A binder for this site on the DUF3024 domain-containing protein from Saprospirales faced a mixed chemical problem. Exposed aromatic rings and prolines lay between an acidic helix and a stretch carrying arginines, so a nanobody had to cover nonpolar surface while accommodating charges of both signs.

Target sequence: MKSKDIQKGTTPEQAHELLYKYHEFIRPPEEIRNKLDIGYSFDGRYIEFFEIRPDWTDKTIIRHHPYAKIRYVKAHGVWRLFWRRASGKWETYKPFPESSDLGDLLEVIDEDSYGCFKG

Starting nanobody: EVQLVESGGGLVQPGGSLRLSCTASGMIHSINIMGWYRQAPGNQRELAATITSRGKALYADSVKGRFTISRDKNTVYLQMNSLKPEDTAVYYCHLFDPPSPGDAIDYWGQGTQVTVSS

Predicted complex (target, then binder):
């Protein structure tokens, strides 16, 4: 370890386990998951969270509704948080746009789950 | 209309303290987020601290442990301790008022100058 202060934040490698545990924490009870579930994807740089629901008229069609996106910016060692406006456009989440600690952004998403991220 | 009125800036020596305040008035939804951004000359505006209407506070890494944000209804305070020359900036009050899911309005104060100089 070269310096005690060099890597205080969450790296993409560490993010995999954090996201797995976070997903287990936020997931609906198993018995309602056929009506509403939560999923995510992570490719090492981009995290996307989405609600999973069957189409209300054709229940054989499963819809993904993205509600939060997080991008890792390697040059600065920070994660940047985006929210989805009603227009469908992704915008920087200005109340807390970035953190070196991914957990901070997950908390932000949870605190506002029915305002800006999940309607 | 929503208005943000800021106060508390000034000149202080390194190691000193200042307390900023900002009051939001007008039609504001009960669930909202207030905070402080700052902008030094030649730099982009950056977040310093944010606090939800329920009191959850988050801080930029550069100010953790030195700044404390607090809130009483629609008035937000920023207690700035152990000030450094690098904290010199215009500090802007920010209100993020989401009237409905997927929509929000950003309001900004006029800015108050904080100068840390020996």
């Amino acid at each position: 370890m070269k310096s005690k202060d060099i890597q205080k934040g969450t790296t993409p490698e560490q993010a995999h386990e954090l996201l797995y545990k976070y997903h287990e924490f936020i997931r609906p009870p198993e018995e309602i998951r056929n009506k509403l579930d939560i999923g995510y994807s992570f490719d090492g740089r981009y995290i996307e969270f989405f609600e999973i629901r069957p189409d209300w008229t054709d229940k054989t069609i499963i819809r993904h509704h993205p509600y939060a996106k997080i991008r890792y910016v390697k040059a600065h060692g920070v994660w940047r948080l985006f929210w989805r406006r009603a227009s469908g456009k992704w915008e920087t989440y200005k109340p807390f746009p970035e953190s070196s600690d991914l957990g901070d952004l997950l908390e932000v998403i949870d605190e506002d789950s029915y305002g800006c991220f999940k309607g | 209309e929503v208005q943000l009125v800021e106060s508390g800036g000034g000149l202080v020596q390194p190691g000193g303290s200042l307390r900023l305040s900002c009051t939001a008035s007008g039609m504001i939804h009960s669930i909202n987020i207030m905070g402080w951004y700052r902008q030094a000359p030649g730099n982009q505006r950056e977040l310093a601290a944010t606090i939800t209407s329920r009191g959850k506070a988050l801080y930029a890494d550069s100010v953790k442990g030195r700044f404390t944000i607090s809130r009483d209804k629609n008035t937000v305070y920023l207690q700035m301790n152990s000030l450094k020359p690098e904290d010199t900036a215009v500090y802007y009050c920010h209100l993020f008022d989401p009237p409905s899911p997927g929509d929000a309005i950003d309001y900004w104060g006029q800015g108050t100058q904080v100068t840390v100089s020996s």

All structures and binding outcomes described here were computed predictions, not experimental measurements. Residues are numbered sequentially along each chain, without an antibody numbering scheme, and replacements always refer to the binder.

In the starting model, the binder's CDR3 lay across target Trp83 and Pro95, its CDR2 met the acidic helix, and its framework touched the loop from Lys94 to Pro97. Both chains had a Phe96: the binder's lay in CDR3, while the target's faced CDR2.

## Mutant 1

F96Y, S100H and A104H, all in CDR3, were strongly disfavored by the calculation relative to the start. Binder Phe96 had rested against target Trp83, Tyr93, Pro95 and Cys116, and binder Ala104 against Trp83, while Ser100 only grazed the target. No reliable pose emerged. Added bulk and polarity near Trp83 may have been hard to accommodate, but the replacements could not be judged separately.

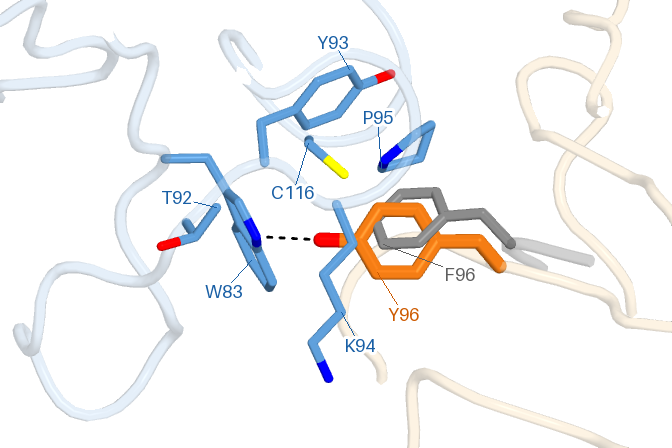
F96Y, with the old side chain in gray, the new one in orange and target residues, including Trp83, Tyr93 and Pro95, in blue. Only one of the repeated predictions is pictured each time, with dashes for its possible hydrogen bonds; the text counts only contacts that most of the models share.

## Mutant 2

With I33V in CDR1 and L58F in CDR2, the design scored about level with the start. Binder Val33 touched target Pro95 as isoleucine had, and Phe58 extended leucine's contact with target Phe96 to Pro97 and Glu98. However, the binder's Tyr37 lost its hydrogen bond to the target's Lys94 backbone, so gains and losses may have cancelled. The starting design was retained.

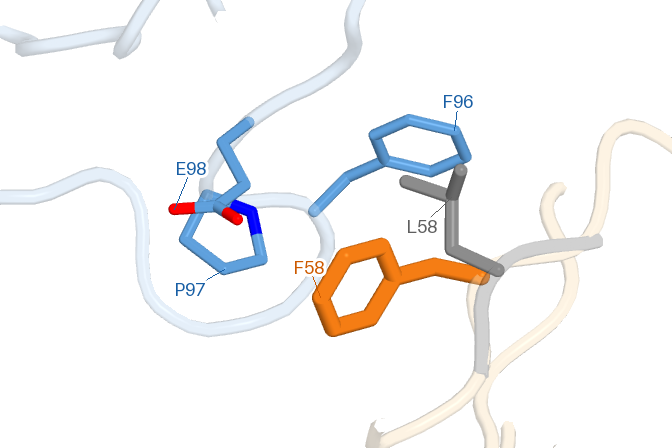
L58F beside target Phe96, Pro97 and Glu98, with the old binder overlaid on the new pose.

## Mutant 3

Y59R in CDR2, with F96A and G102S in CDR3, scored far below the start. The binding mode became uncertain. Alanine removed the binder's ring beside target Trp83, and serine added a side chain where Gly102 had made backbone hydrogen bonds with target Ala86 and Gly115. Either could have been costly, whereas binder Tyr59 had hardly met the target.

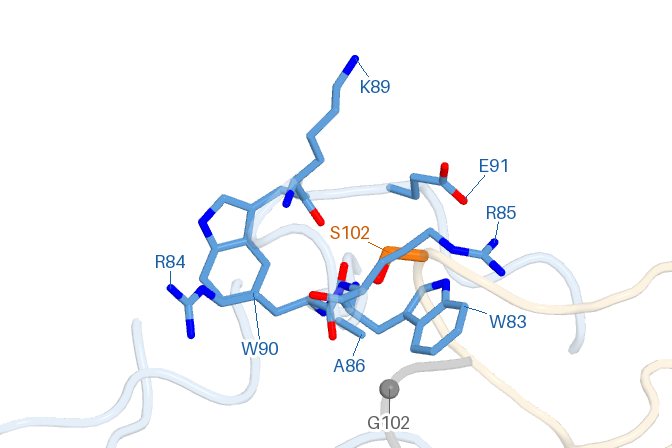
G102S near target Arg84, Arg85 and Ala86, with the mutant overlaid on the earlier pose.

## Mutant 4

The calculation heavily disfavored the CDR3 pair P101Q and D106Y. Binder Pro101 had leaned on target Gly119, and Asp106 had formed a salt bridge with target Lys94. The mutant gave no dependable pose, perhaps because it gave up both a loop constraint and a complementary charge.

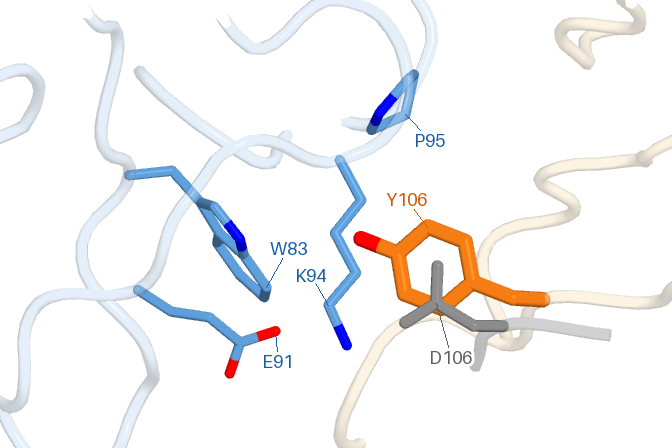
D106Y near target Trp83, Lys94 and Pro95.

## Mutant 5

I31V in CDR1 and P98L in CDR3 together scored above the start. Binder Ile31 had made no lasting contact, and Pro98 had touched target Cys116. Both new side chains met target Tyr114, whose ring offered a plausible surface for aliphatic groups. Binder Lys56 also gained a salt bridge with target Glu111. This mutant became the best design so far.

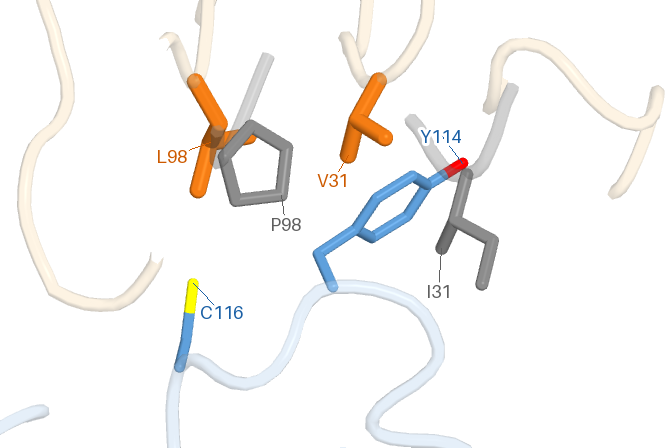
P98L and I31V with target Tyr114 and Cys116.

## Mutant 6

S30R in CDR1 and L58Y in CDR2 were favored over mutant 5, and both were carried forward. Binder position 30 had no stable contact before or after. Tyr58 kept leucine's contact with target Phe96 and added Val108, and binder Thr50 also met that phenylalanine, although Lys56 lost its bridge to target Glu111. Fuller coverage of the nonpolar patch was a plausible explanation, but tyrosine was not tested alone.

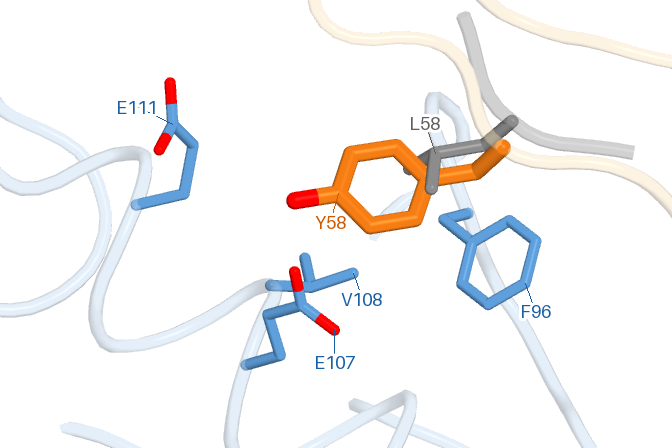
L58Y among target Phe96, Glu107, Val108 and Glu111.

## Mutant 7

R54L and Y58H in CDR2, with D106Q in CDR3, scored far below mutant 6. Binder position 54 remained marginal, near target Tyr114. His58 still touched target Phe96 and Val108 and added a hydrogen bond to Glu111. Gln106 stayed against target Lys94 but, being neutral, could not form the salt bridge. That loss and the smaller ring at 58 may have outweighed the new hydrogen bonding.

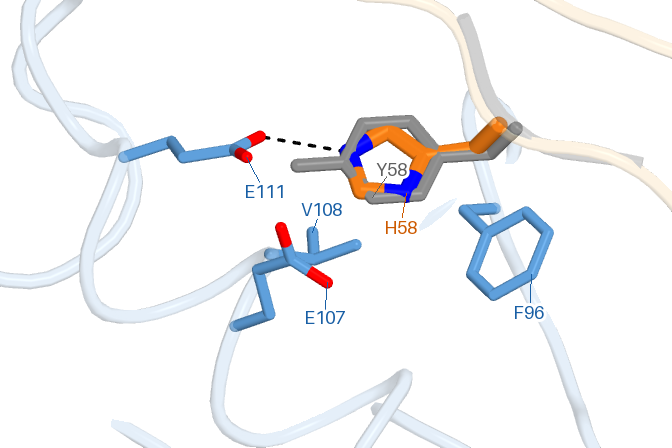
Y58H with target Phe96, Val108 and Glu111.

## Mutant 8

P101F, a single replacement in CDR3, was strongly disfavored. Binder Pro101 had only brushed target Ala86, Tyr114 and Gly115, yet with phenylalanine the complex could not be modelled confidently. Such light contacts did not explain the result. Proline may have held the loop in shape, or the large ring may have lacked room.

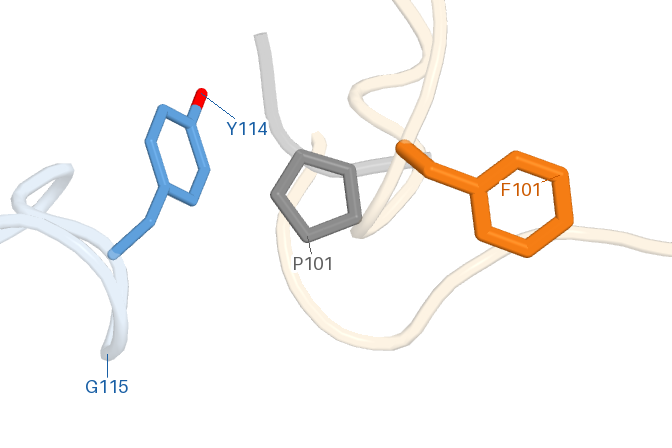
P101F near target Tyr114 and Gly115.

## Mutant 9

Combining Y58I in CDR2 with L98D in CDR3 put the score far below mutant 6. Binder Ile58 retained target Phe96 but no longer reached Val108. Binder Leu98, which by then lay against target Cys116, became an aspartate against Tyr114. Reduced nonpolar coverage and the cost of shielding a carboxylate from water were both plausible penalties.

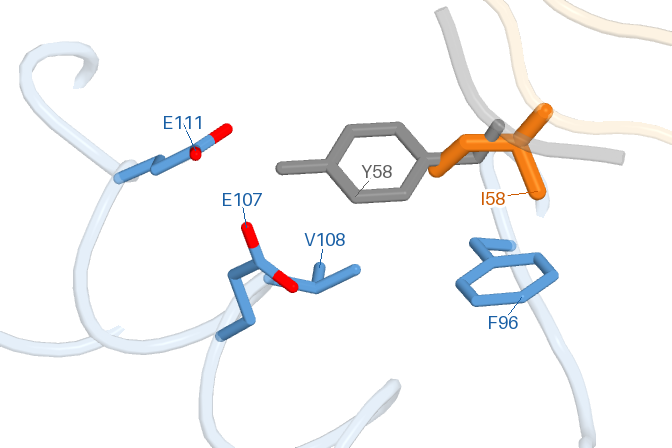
Y58I with target Phe96 and Val108.

## Mutant 10

The adjacent CDR2 replacements Y58H and Y59V were heavily disfavored. Binder His58 touched only target Phe96, losing Val108, and Val59 lost tyrosine's faint contact with that phenylalanine. Binder Thr50 also left it. New salt bridges from binder Lys56 to target Glu111 and from binder Asp103 to target Arg85 apparently did not compensate for the thinner packing.

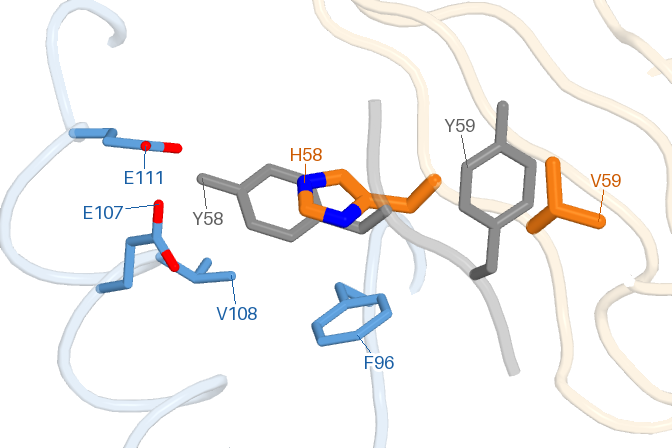
Y58H and Y59V near target Phe96, Val108 and Glu111.

## Mutant 11

On its own, F96M in CDR3 scored below mutant 6. The binder's phenylalanine had spanned target Trp83, Tyr93, Pro95 and Cys116, whereas methionine kept only Pro95. Since both residues are hydrophobic, the comparison suggested that the shape of a flat, rigid ring mattered here.

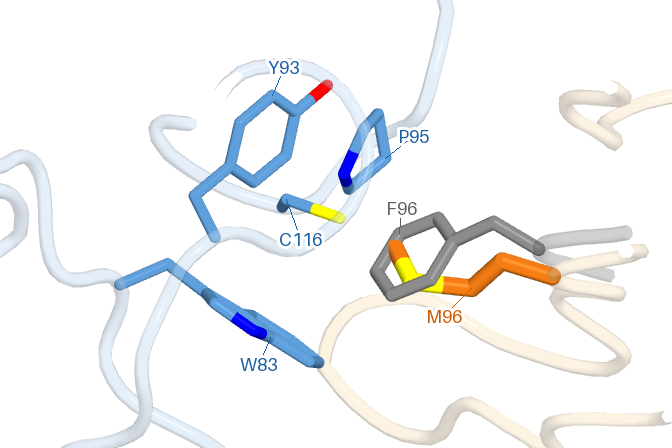
F96M among target Trp83, Tyr93, Pro95 and Cys116.

## Mutant 12

The calculation strongly disfavored V31I in CDR1 combined with P101V and G102R in CDR3. Binder Val31 had touched target Tyr114, Pro101 had skimmed the surface, and Gly102 had bonded to the backbone of target Ala86. No trustworthy pose remained. Isoleucine had been accommodated at 31 in the start, which cast more suspicion on the loss of the Pro-Gly pair.

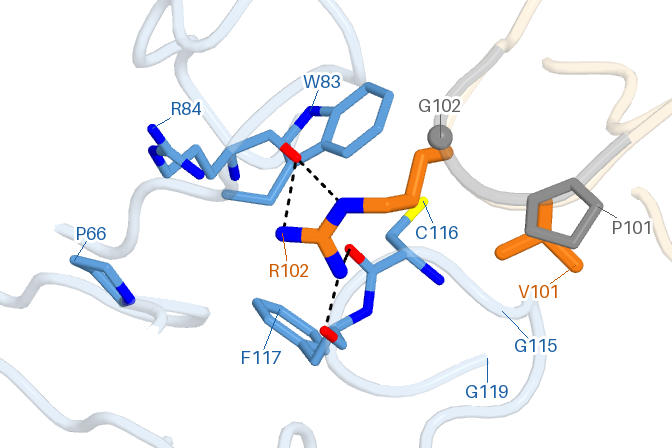
G102R and P101V near target Trp83, Arg84 and Gly115.

## Mutant 13

N32I and I33S in CDR1 scored above mutant 6, making a new best design so far. Binder Asn32 had lacked a steady contact, but isoleucine reached target Pro95 and Asp112, while Ser33 stayed against Pro95. The pose shifted: binder Arg30 gained a salt bridge with target Asp112 and Thr52 met Pro95, while framework Tyr37 and Leu47 lost contacts. Moving the hydrophobic bulk along by one position may have let CDR1 sit better around the target's proline.

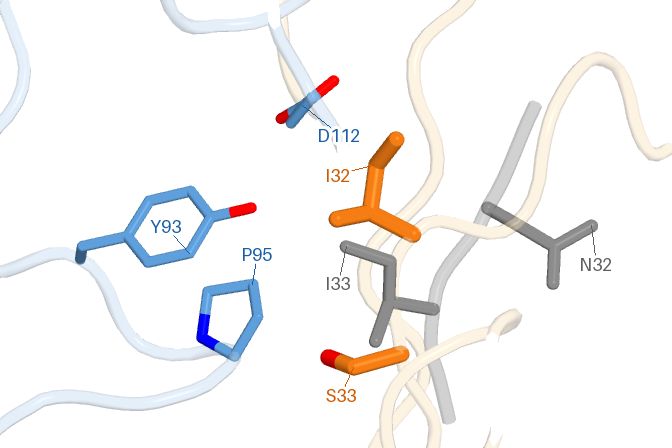
I33S and N32I with target Tyr93, Pro95 and Asp112.

## Mutant 14

The single CDR2 replacement K56R was favored over mutant 13 and was kept. Binder Lys56 had formed salt bridges with target Asp104 and Glu107. Arginine paired with Glu107 and Glu111 instead, still lying against target Phe96 and Val108. With the charge unchanged, its longer reach and broad guanidinium group probably suited these glutamates on successive helical turns.

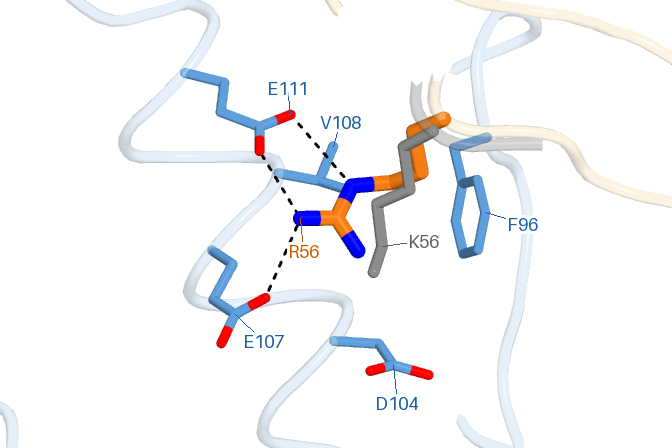
K56R with target Asp104, Glu107 and Glu111.

## Mutant 15

V31I in CDR1 and R54K in CDR2 left the score essentially unchanged. In this pose, neither residue at binder position 31 had a persistent contact, and Lys54 lay against target Glu111 as arginine had. The conservative replacements seemed to alter little, and mutant 14 remained the best design so far.

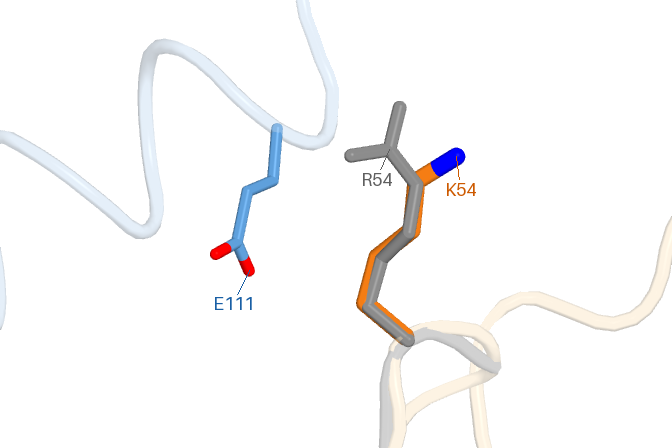
R54K beside target Glu111.

## Mutant 16

F96W and L98M, both in CDR3, were disfavored relative to mutant 14. Binder Trp96 added target Tyr93, Lys94 and Cys116 to phenylalanine's Trp83 and Pro95, and Met98 exchanged leucine's contact with target Gly115 for Trp83 and Cys116. Yet binder Arg30 and Ile32 lost target Asp112, and Thr52 lost Pro95. The bulkier ring may have gained local contact at the expense of neighboring loops.

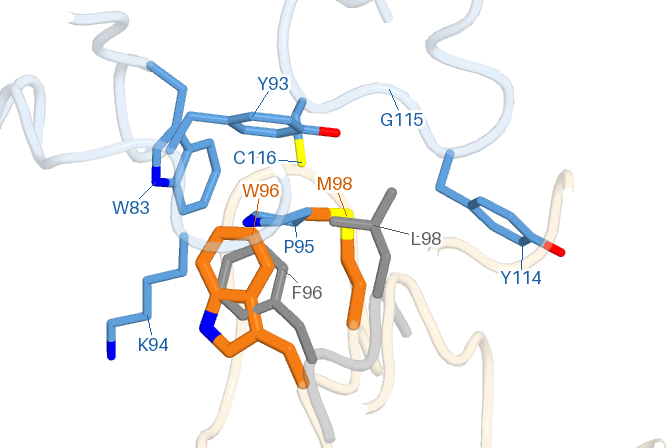
F96W and L98M with target Trp83, Tyr93, Pro95 and Cys116.

## Mutant 17

R54K in CDR2, with P99I and S100G in CDR3, scored above mutant 14, and all were carried forward. Binder Lys54 again lay against target Glu111, and positions 99 and 100 had no stable contact before or after. Elsewhere, binder Leu98 gained target Trp83, Arg30 traded its bridge with target Asp112 for a hydrogen bond to the Tyr114 backbone, and Gly102 lost its bond to target Gly115. Because R54K had appeared in a level mutant, an indirect effect on CDR3 shape seemed plausible, though unproven.

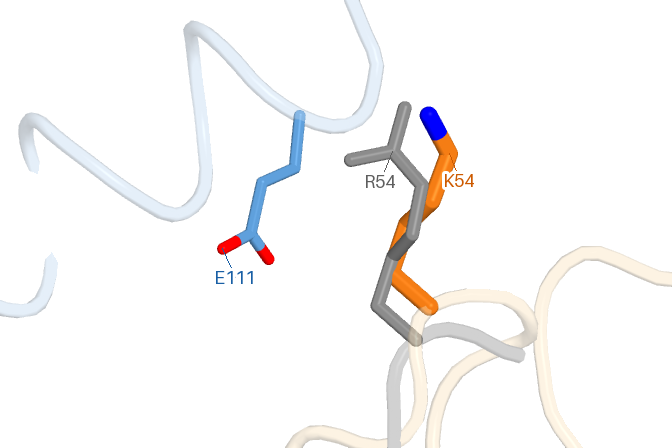
R54K with target Glu111.

## Mutant 18

T52L and R56H in CDR2 scored below mutant 17. Binder position 52 moved from target Pro95 to Val108. His56 hydrogen-bonded to target Glu111 but lost arginine's salt bridges and its packing on target Phe96 and Val108. Binder Tyr58 also lost its hydrogen bond to target Glu98. A shorter, largely neutral histidine was probably a poorer match for the acidic helix, though leucine may have contributed.

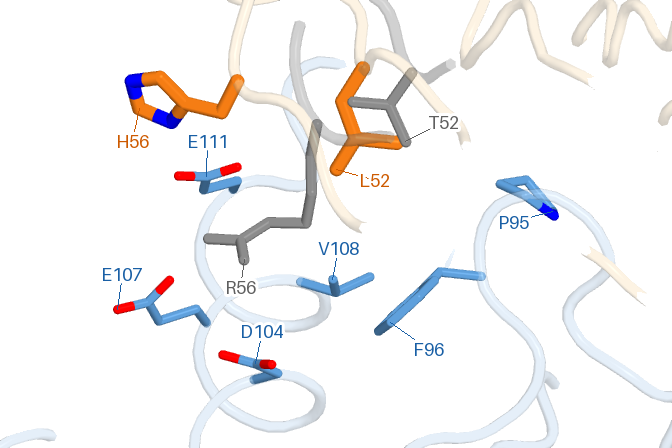
R56H and T52L with target Pro95, Glu107, Val108 and Glu111.

## Mutant 19

S33E in CDR1, with F96T and G102N in CDR3, was heavily disfavored against mutant 17. The calculation found no convincing pose. A charge replaced binder Ser33 beside target Pro95, threonine replaced the ring against Trp83, and asparagine replaced the glycine bonded to target Ala86. Any of these could have disrupted the fit.

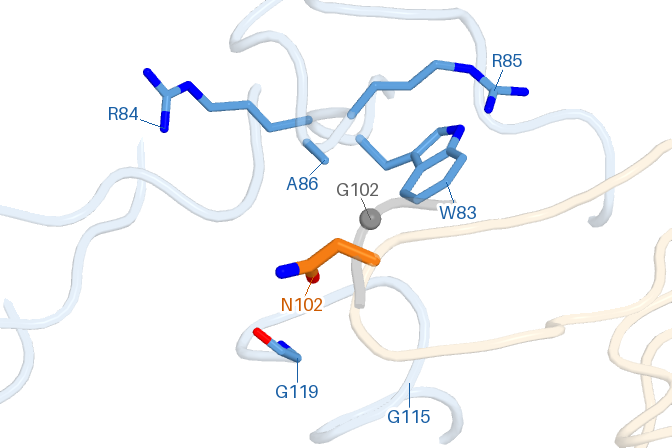
G102N near target Arg84, Arg85 and Ala86, with the mutant overlaid on the earlier pose.

## What the predictions favored

Mutant 17 was the best design overall, scoring far above the start with a confidently predicted interface. It carried S30R, I31V, N32I, I33S, R54K, K56R, L58Y, P98L, P99I and S100G.

Final nanobody: EVQLVESGGGLVQPGGSLRLSCTASGMIHRVISMGWYRQAPGNQRELAATITSKGRAYYADSVKGRFTISRDKNTVYLQMNSLKPEDTAVYYCHLFDLIGPGDAIDYWGQGTQVTVSS

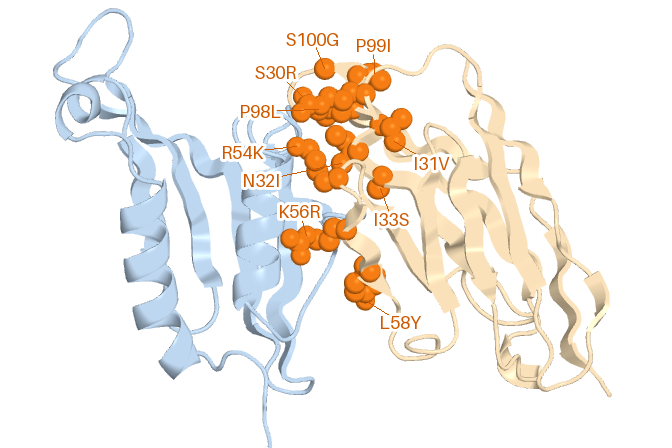
The final complex, with the target in pale blue, the binder in pale orange and side chains differing from the start as orange spheres.

The predictions favored nonpolar coverage of target Trp83 and Pro95. Binder Phe96 spanned both, with Leu98 and a small Ala104 against the tryptophan, and Ile32, Ser33 and Thr52 around the proline. Target Phe96 was best served by tyrosine at binder position 58, which could also hydrogen-bond to target Glu98.

Around that core, the calculation favored complementary charges: arginine at binder 56 for target Glu107 and Glu111, and aspartate at 106 for target Lys94. Hydrogen bonds from binder Arg30, Thr50, Gly102 and Ala104 to the target completed the modelled interface. Binder position 54 accepted either lysine or arginine.

The clearest things to avoid, each disfavored alone, were methionine at binder 96 and phenylalanine at 101. Evidence from combined replacements also argued against any other tested substitute for binder Phe96, Pro101, Gly102 or Asp106, histidine at 56, histidine or isoleucine at 58, and aspartate at 98. The predictions favored preserving the Pro-Gly pair and the aromatic packing over adding bulk or polar contacts at their expense.